Interviewer: Which surface does this minibinder cover on its target, a Bacteroidota peptidase?

The target sequence is MGTSLWKVTALRDNSKLKKGMSAEIFQANSVNKPSQRVICENLNSKYGTSISEGSCGLTNFDIIKLS

The starting binder is HKRAKLRHYRRLLRLFRRRIKELKRILKRQAKKLKKLKKALKKAKGKKKKKAKKLKAAIAQTRANMRINRRNLRQYRRAMRNKRRAMRRLRASA

Co-folded model of the target and the binder:
């Protein structure tokens, strides 16, 4: 298990989530996509927003493995 | 192919450098925000219960955001070192 880098991009507006918001997320010791909780945390930390975890369901994102 | 792989590494390094700069700016702003919130809390504590409660929540959220940003910054720095080492090896290979 190594570190993977993912890019997530919002495909649509959903409450405080805005289409086009994006984050690059490292997943340590995991081959899995980032969870909705992790996506929410990374977007809020990047943009200074208060997006709820419920707004960050995985179907709202384009999720690409960068490495 | 070697050339394509080097271009890919260079693109990743540019992304990492941009993200590191962005994280440093965000962390600097958050540190200033945290100082202001702590000052405001000290003035409100014991006198303005509702305001103090809101300020404690804002401090906790700012600290949580800073923790995530610091972790990400460490990860980008590590990733940059690893990619630079990989590029040196690739350039040295026949």
């Amino acid at each position: 298990m190594g570190t993977s880098l993912w890019k997530v991009t919002a495909l649509r507006d959903n409450s405080k989530l805005k289409k086009g918001m994006s984050a690059e997320i490292f997943q340590a010791n995991s081959v899995n996509k980032p969870s909705q909780r992790v996506i929410c945390e990374n977007l809020n930390s990047k943009y200074g927003t208060s997006i709820s975890e419920g707004s960050c369901g995985l179907t709202n994102f384009d999720i690409i493995k960068l490495s | 192919h070697k050339r394509a792989k080097l271009r890919h590494y260079r693109r990743l390094l540019r992304l990492f450098r941009r993200r590191i700069k962005e994280l440093k700016r965000i962390l600097k702003r958050q540190a200033k925000k945290l100082k202001k919130l702590k000052k405001a809390l000290k003035k409100a504590k014991g006198k303005k219960k509702k305001k103090a409660k809101k300020l404690k929540a804002a401090i906790a959220q700012t600290r949580a955001n800073m923790r995530i940003n610091r972790r990400n910054l460490r990860q980008y720095r590590r990733a940059m070192r690893n990619k630079r080492r990989a590029m040196r090896r690739l350039r040295a290979s026949a």

Designer: Its two helices cover a target helix, including E41, N42 and S45, and neighboring strands bearing L5, E24 and F26. All structures and outcomes here are computed, and none has been checked by experiment.

Interviewer: What happens with N72->R in the binder's second helix? The asparagine hydrogen-bonds to target N42.

Designer: A large predicted loss, with no reliable binding pose. Arginine is probably too long to replace that close polar contact.

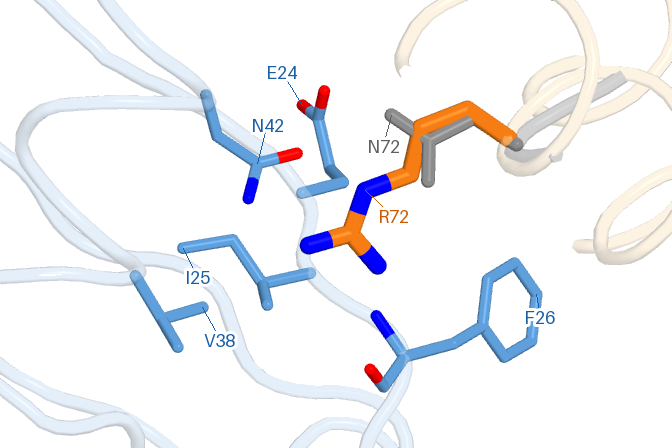
N72->R, overlaid on the earlier pose near target F26, V38 and N42, with the old side chain gray, the new one orange and target residues blue. These views use one predicted model apiece and draw its polar contacts as dashes; the text counts only contacts that most of the models share.

Interviewer: Further along, A79 rests against target F26. How about A79->M?

Designer: It is predicted to be neutral. Methionine touches the same ring, and its extra length apparently adds little. A79 stays.

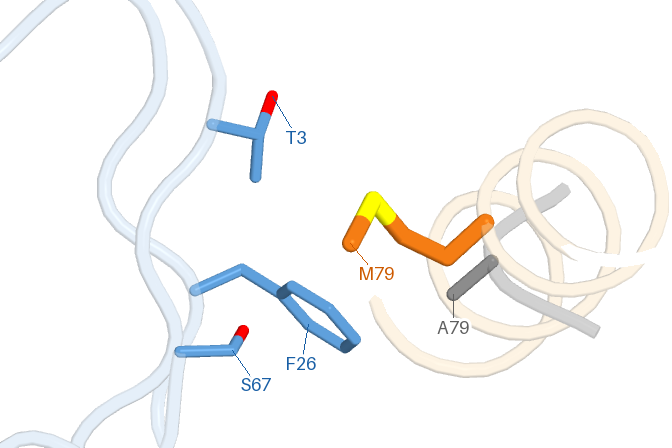
A79->M beside target T3, F26 and S67.

Interviewer: And I68->Y, where isoleucine lies against target E41 and S45?

Designer: Predicted binding is sharply reduced, and the model cannot place the binder confidently. An aromatic ring may be too bulky between these helices.

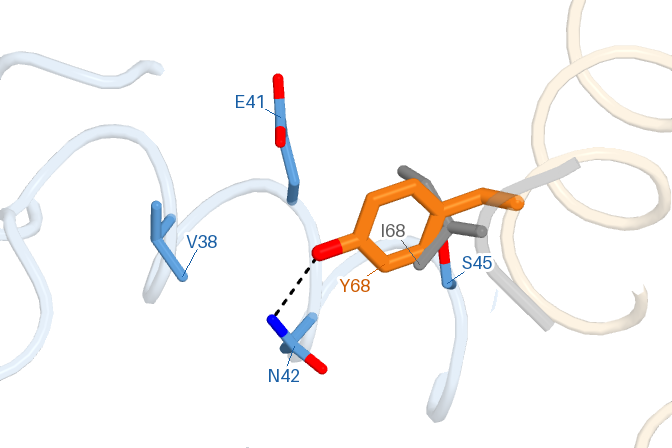
I68->Y with target V38, E41, N42 and S45.

Interviewer: Take N69->Q with Y76->K. N69 hydrogen-bonds to the side chain and backbone of target S45, while Y76 touches target F26.

Designer: The pair is predicted to be strongly deleterious, leaving no dependable pose. Glutamine might crowd the target helix, or lysine might suit the ring poorly; their effects cannot be separated.

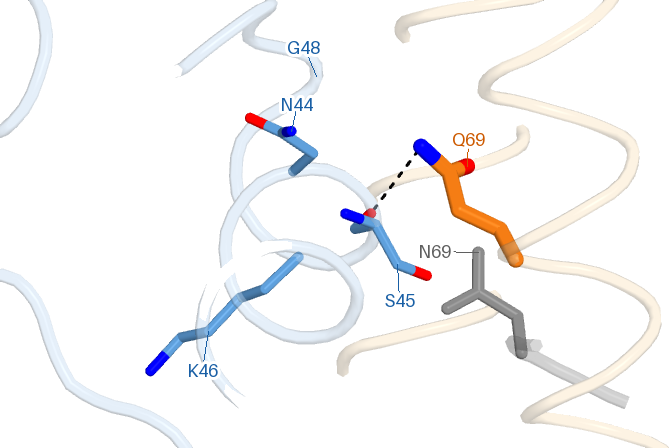
N69->Q near target N44, S45, K46 and G48.

Interviewer: N65 also sits against target S45. What does N65->L do?

Designer: It is predicted to impair binding. Leucine touches target N44 as well as S45, but a purely hydrophobic side chain may fit this polar patch badly.

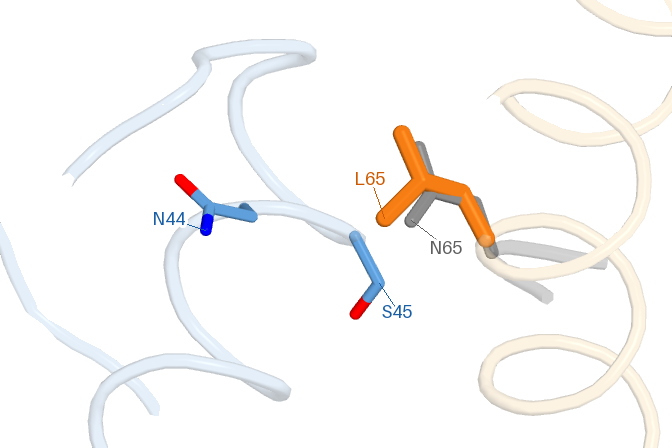
N65->L beside target N44 and S45.

Interviewer: In the first helix, R25 has no lasting contact with the target. What about R25->A?

Designer: Predicted binding is unchanged, as seems reasonable away from the interface. Alanine makes no contact either, though binder R19 now packs against target E24. R25 stays.

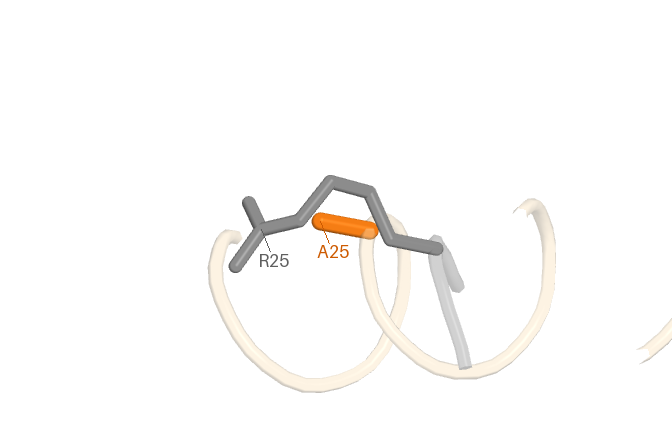
R25->A, with no target residue close enough to draw.

Interviewer: Suppose R71->N accompanies Y76->N. R71 has no stable partner, and Y76 leans on target F26.

Designer: That is a predicted loss. N76 still meets F26 and N71 stays free. The first helix gains contacts with target L5 and L66, but R19 loses its salt bridge to target E24. Losing the aromatic ring could matter, though neither substitution is isolated here.

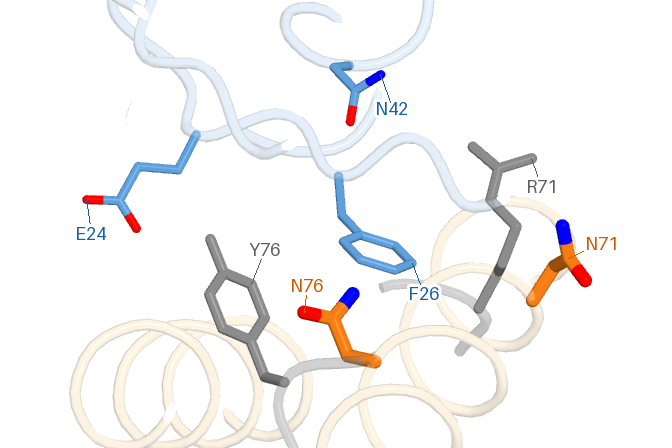
Y76->N and R71->N with target E24, F26 and N42.

Interviewer: How does I68->V fare, at the position touching target E41 and S45?

Designer: It is predicted to improve binding, and this variant becomes the parent sequence. Valine keeps both partners. Binder Q30 and N65 gain hydrogen bonds to the target backbone at S45 and N44, respectively, and Q61 reaches target S50, although R19's salt bridge goes. The smaller branched side chain may let the helices settle closer.

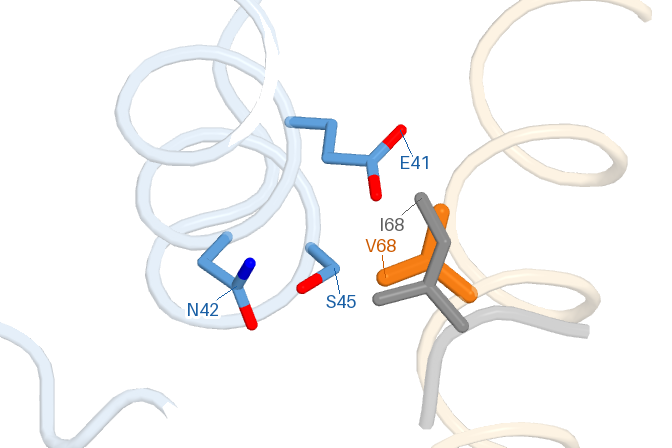
I68->V against target E41, N42 and S45.

Interviewer: In this parent sequence, F16 on the first helix contacts target F26. What follows from F16->Q?

Designer: A large predicted loss. Glutamine only grazes F26, suggesting that the exposed ring needs a substantial hydrophobic partner here.

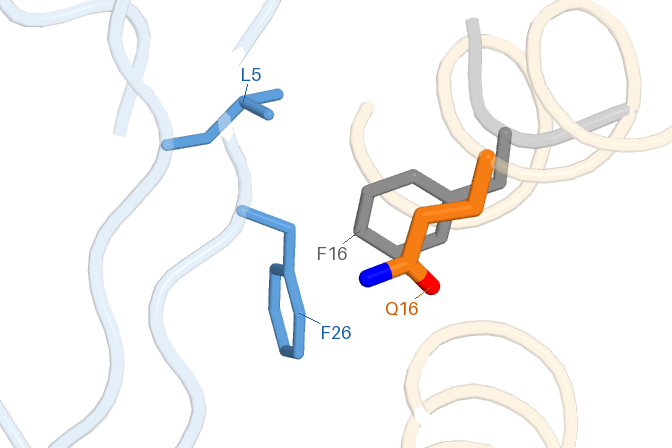
F16->Q near target L5 and F26.

Interviewer: A turn earlier, L12 touches target S67. And L12->Q?

Designer: This one is predicted to be neutral. Glutamine hydrogen-bonds to S67, R19 meets target E24, and Y76 leaves target L5. The serine seems to accept either kind of neighbor, and L12 stays.

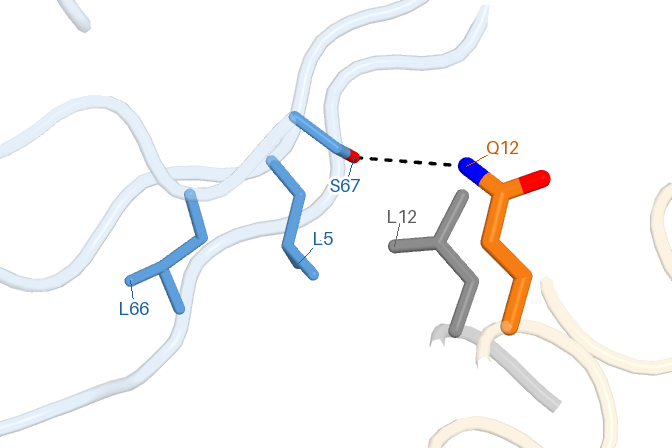
L12->Q with target L5, L66 and S67.

Interviewer: Consider R25->K with V68->A. R25 is clear of the target, while V68 contacts target E41 and S45.

Designer: Together they are predicted to impair binding severely. K25 remains free, A68 touches only E41, and binder Q75 loses target A28. I suspect alanine underfills the space, but the paired change leaves that unproven.

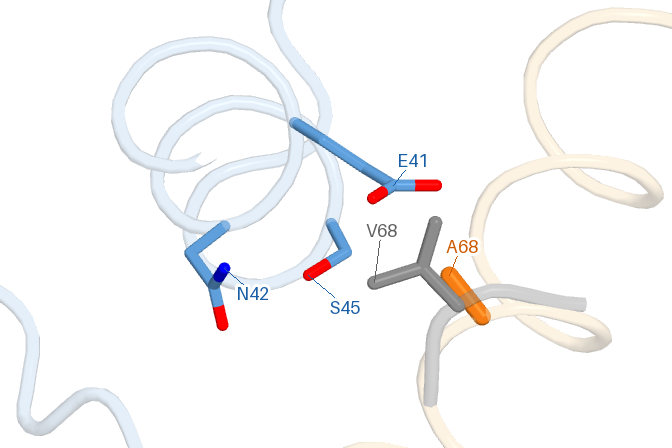
V68->A beside target E41, N42 and S45.

Interviewer: What about E22->K with I26->L? Binder E22 brushes target K46, and I26 packs against it.

Designer: Predicted binding is essentially unchanged, so neither is kept. K22 has no steady partner, while leucine preserves the K46 contact, plausibly through its similar bulk. Among other shifts, R19 regains its salt bridge to target E24.

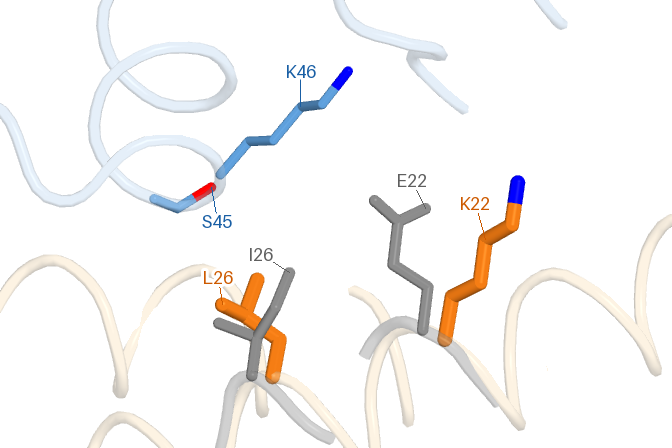
I26->L and E22->K near target S45 and K46.

Interviewer: R71 forms a salt bridge with target E41 in the parent sequence. How does R71->N do alone?

Designer: It is predicted to be deleterious. The bridge disappears, as does Q75's contact with target A28. Asparagine probably lacks both the reach and the charge.

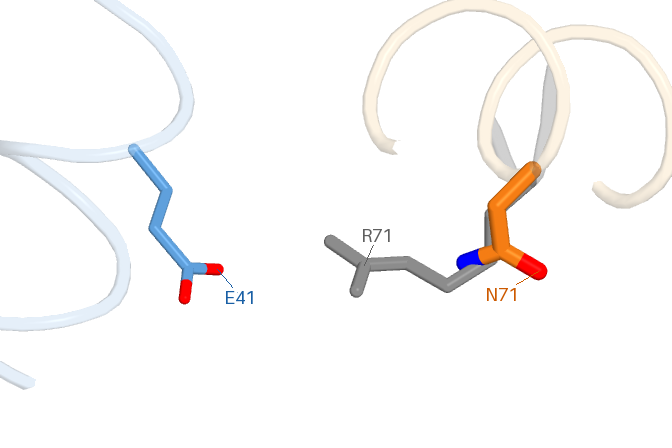
R71->N with target E41.

Interviewer: And R71->D, replacing that same partner of target E41?

Designer: Predicted binding is reduced. Aspartate finds no partner, and Q75 leaves target F26 and A28, although Y76 gains a hydrogen bond to the backbone of target E24. Since neutral asparagine also loses, the missing arginine may matter more than repulsion.

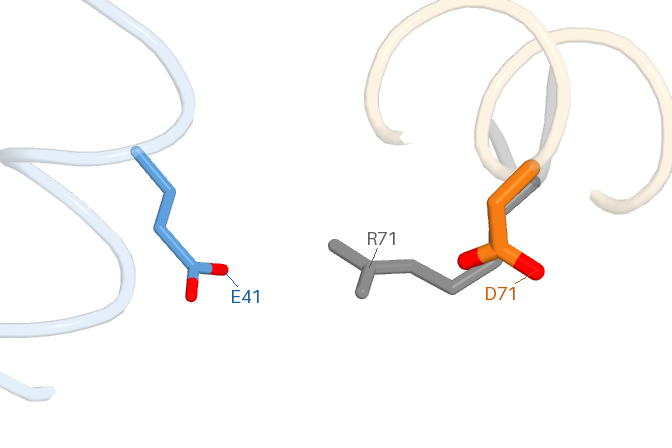
R71->D with target E41.

Interviewer: R19 now makes only a glancing contact with target E24. What does R19->Q bring?

Designer: A predicted gain, giving a new parent sequence. Glutamine both packs against E24 and hydrogen-bonds to it. The shorter amide seems to fit this spacing better than arginine, whose salt bridge comes and goes.

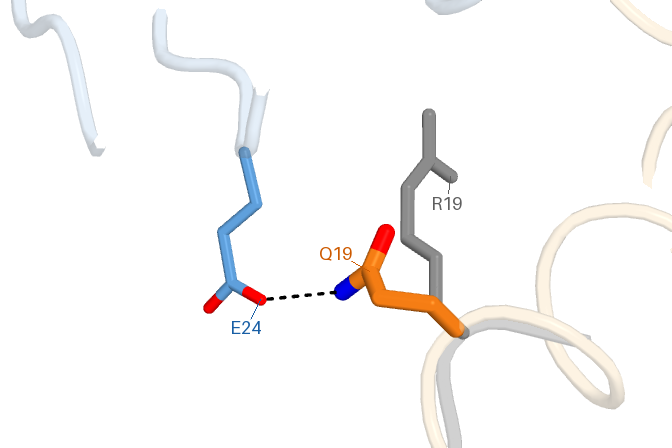
R19->Q beside target E24.

Interviewer: How about H8->E with N69->A? H8 has no regular contact, while N69 packs and hydrogen-bonds at target S45.

Designer: The pair is predicted to be beneficial, and both enter the parent sequence. E8 stays free, while A69 and N65 hydrogen-bond to S45 through their own backbones. Binder R11 and K33 bond to the target backbone at L66 and G48, respectively, as Q30 lets go of S45. Alanine may allow a closer approach, but neither substitution can take sole credit.

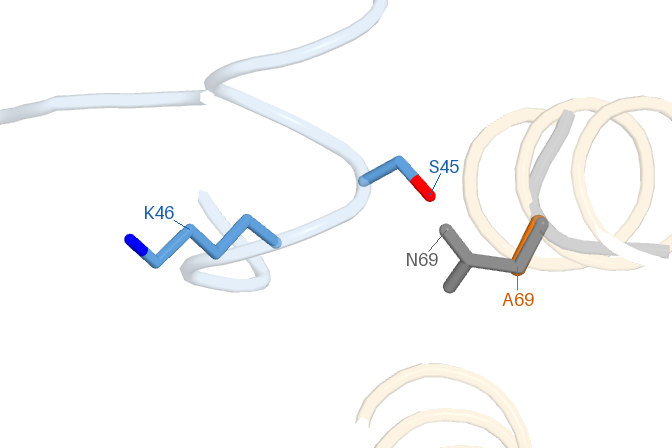
N69->A near target S45 and K46.

Interviewer: Take I26->P with N65->H. I26 touches target K46; N65 lies against target N44 and S45 and hydrogen-bonds to the backbone of N44 and T49.

Designer: This variant is predicted to impair binding. Proline loses K46, and histidine keeps the T49 bond and touches target G48 but drops the N44 bond. Binder K33, Q61 and A69 also lose contacts. Proline could distort the first helix, or histidine could fit less neatly.

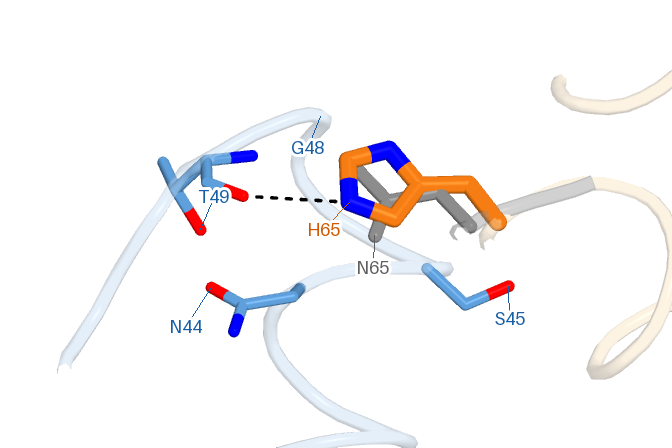
N65->H with target N44, S45, G48 and T49.

Interviewer: And V68->Q with A79->V? V68 sits against target E41 and S45, and A79 against target F26.

Designer: A predicted loss. Both replacements keep those partners, but R71's salt bridge to E41 breaks. Glutamine may disturb that neighboring pair, though valine could also contribute.

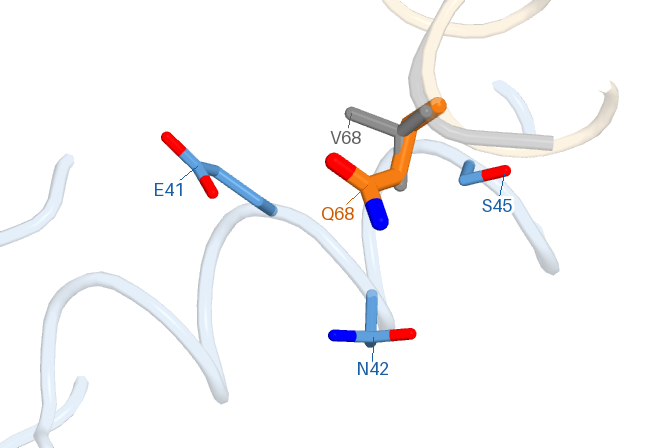
V68->Q beside target E41, N42 and S45.

Interviewer: Which design comes out best overall?

Designer: The one carrying I68->V, R19->Q, H8->E and N69->A. Its modelled interface is confident, and its predicted binding is greatly improved over the start.

Its sequence is HKRAKLREYRRLLRLFRRQIKELKRILKRQAKKLKKLKKALKKAKGKKKKKAKKLKAAIAQTRANMRVARRNLRQYRRAMRNKRRAMRRLRASA

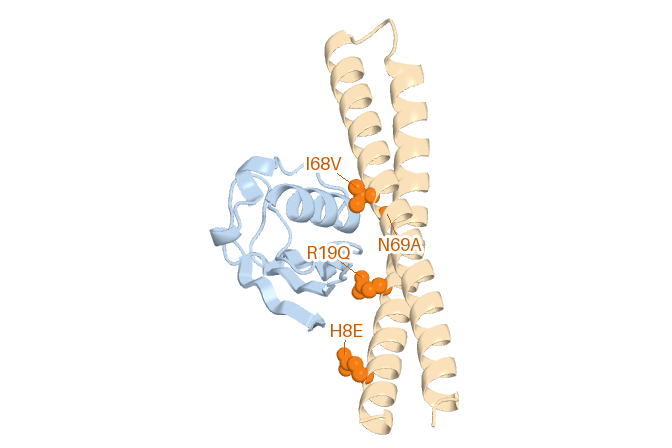
The final complex, with the target pale blue, the binder pale orange and side chains that differ from the start as orange spheres.

Interviewer: What does this target want from a binder?

Designer: Against the target helix, the predictions favor a close fit: valine at binder position 68, asparagine at 65 and 72, and arginine at 71 to pair with target E41. Alanine at 69 is favored too, though only seen alongside E8. On the strands, they favor an aromatic at 16 against target F26, which binder Q75, Y76 and A79 also surround, and glutamine at 19 for target E24. Positions 12, 25 and 79 look more forgiving.

They disfavor bulky side chains at 68 and 72, leucine at 65, glutamine at 16 and short polar replacements at 71. With less certainty, since these come only in pairs, avoid alanine or glutamine at 68, proline at 26 and removing the ring at 76.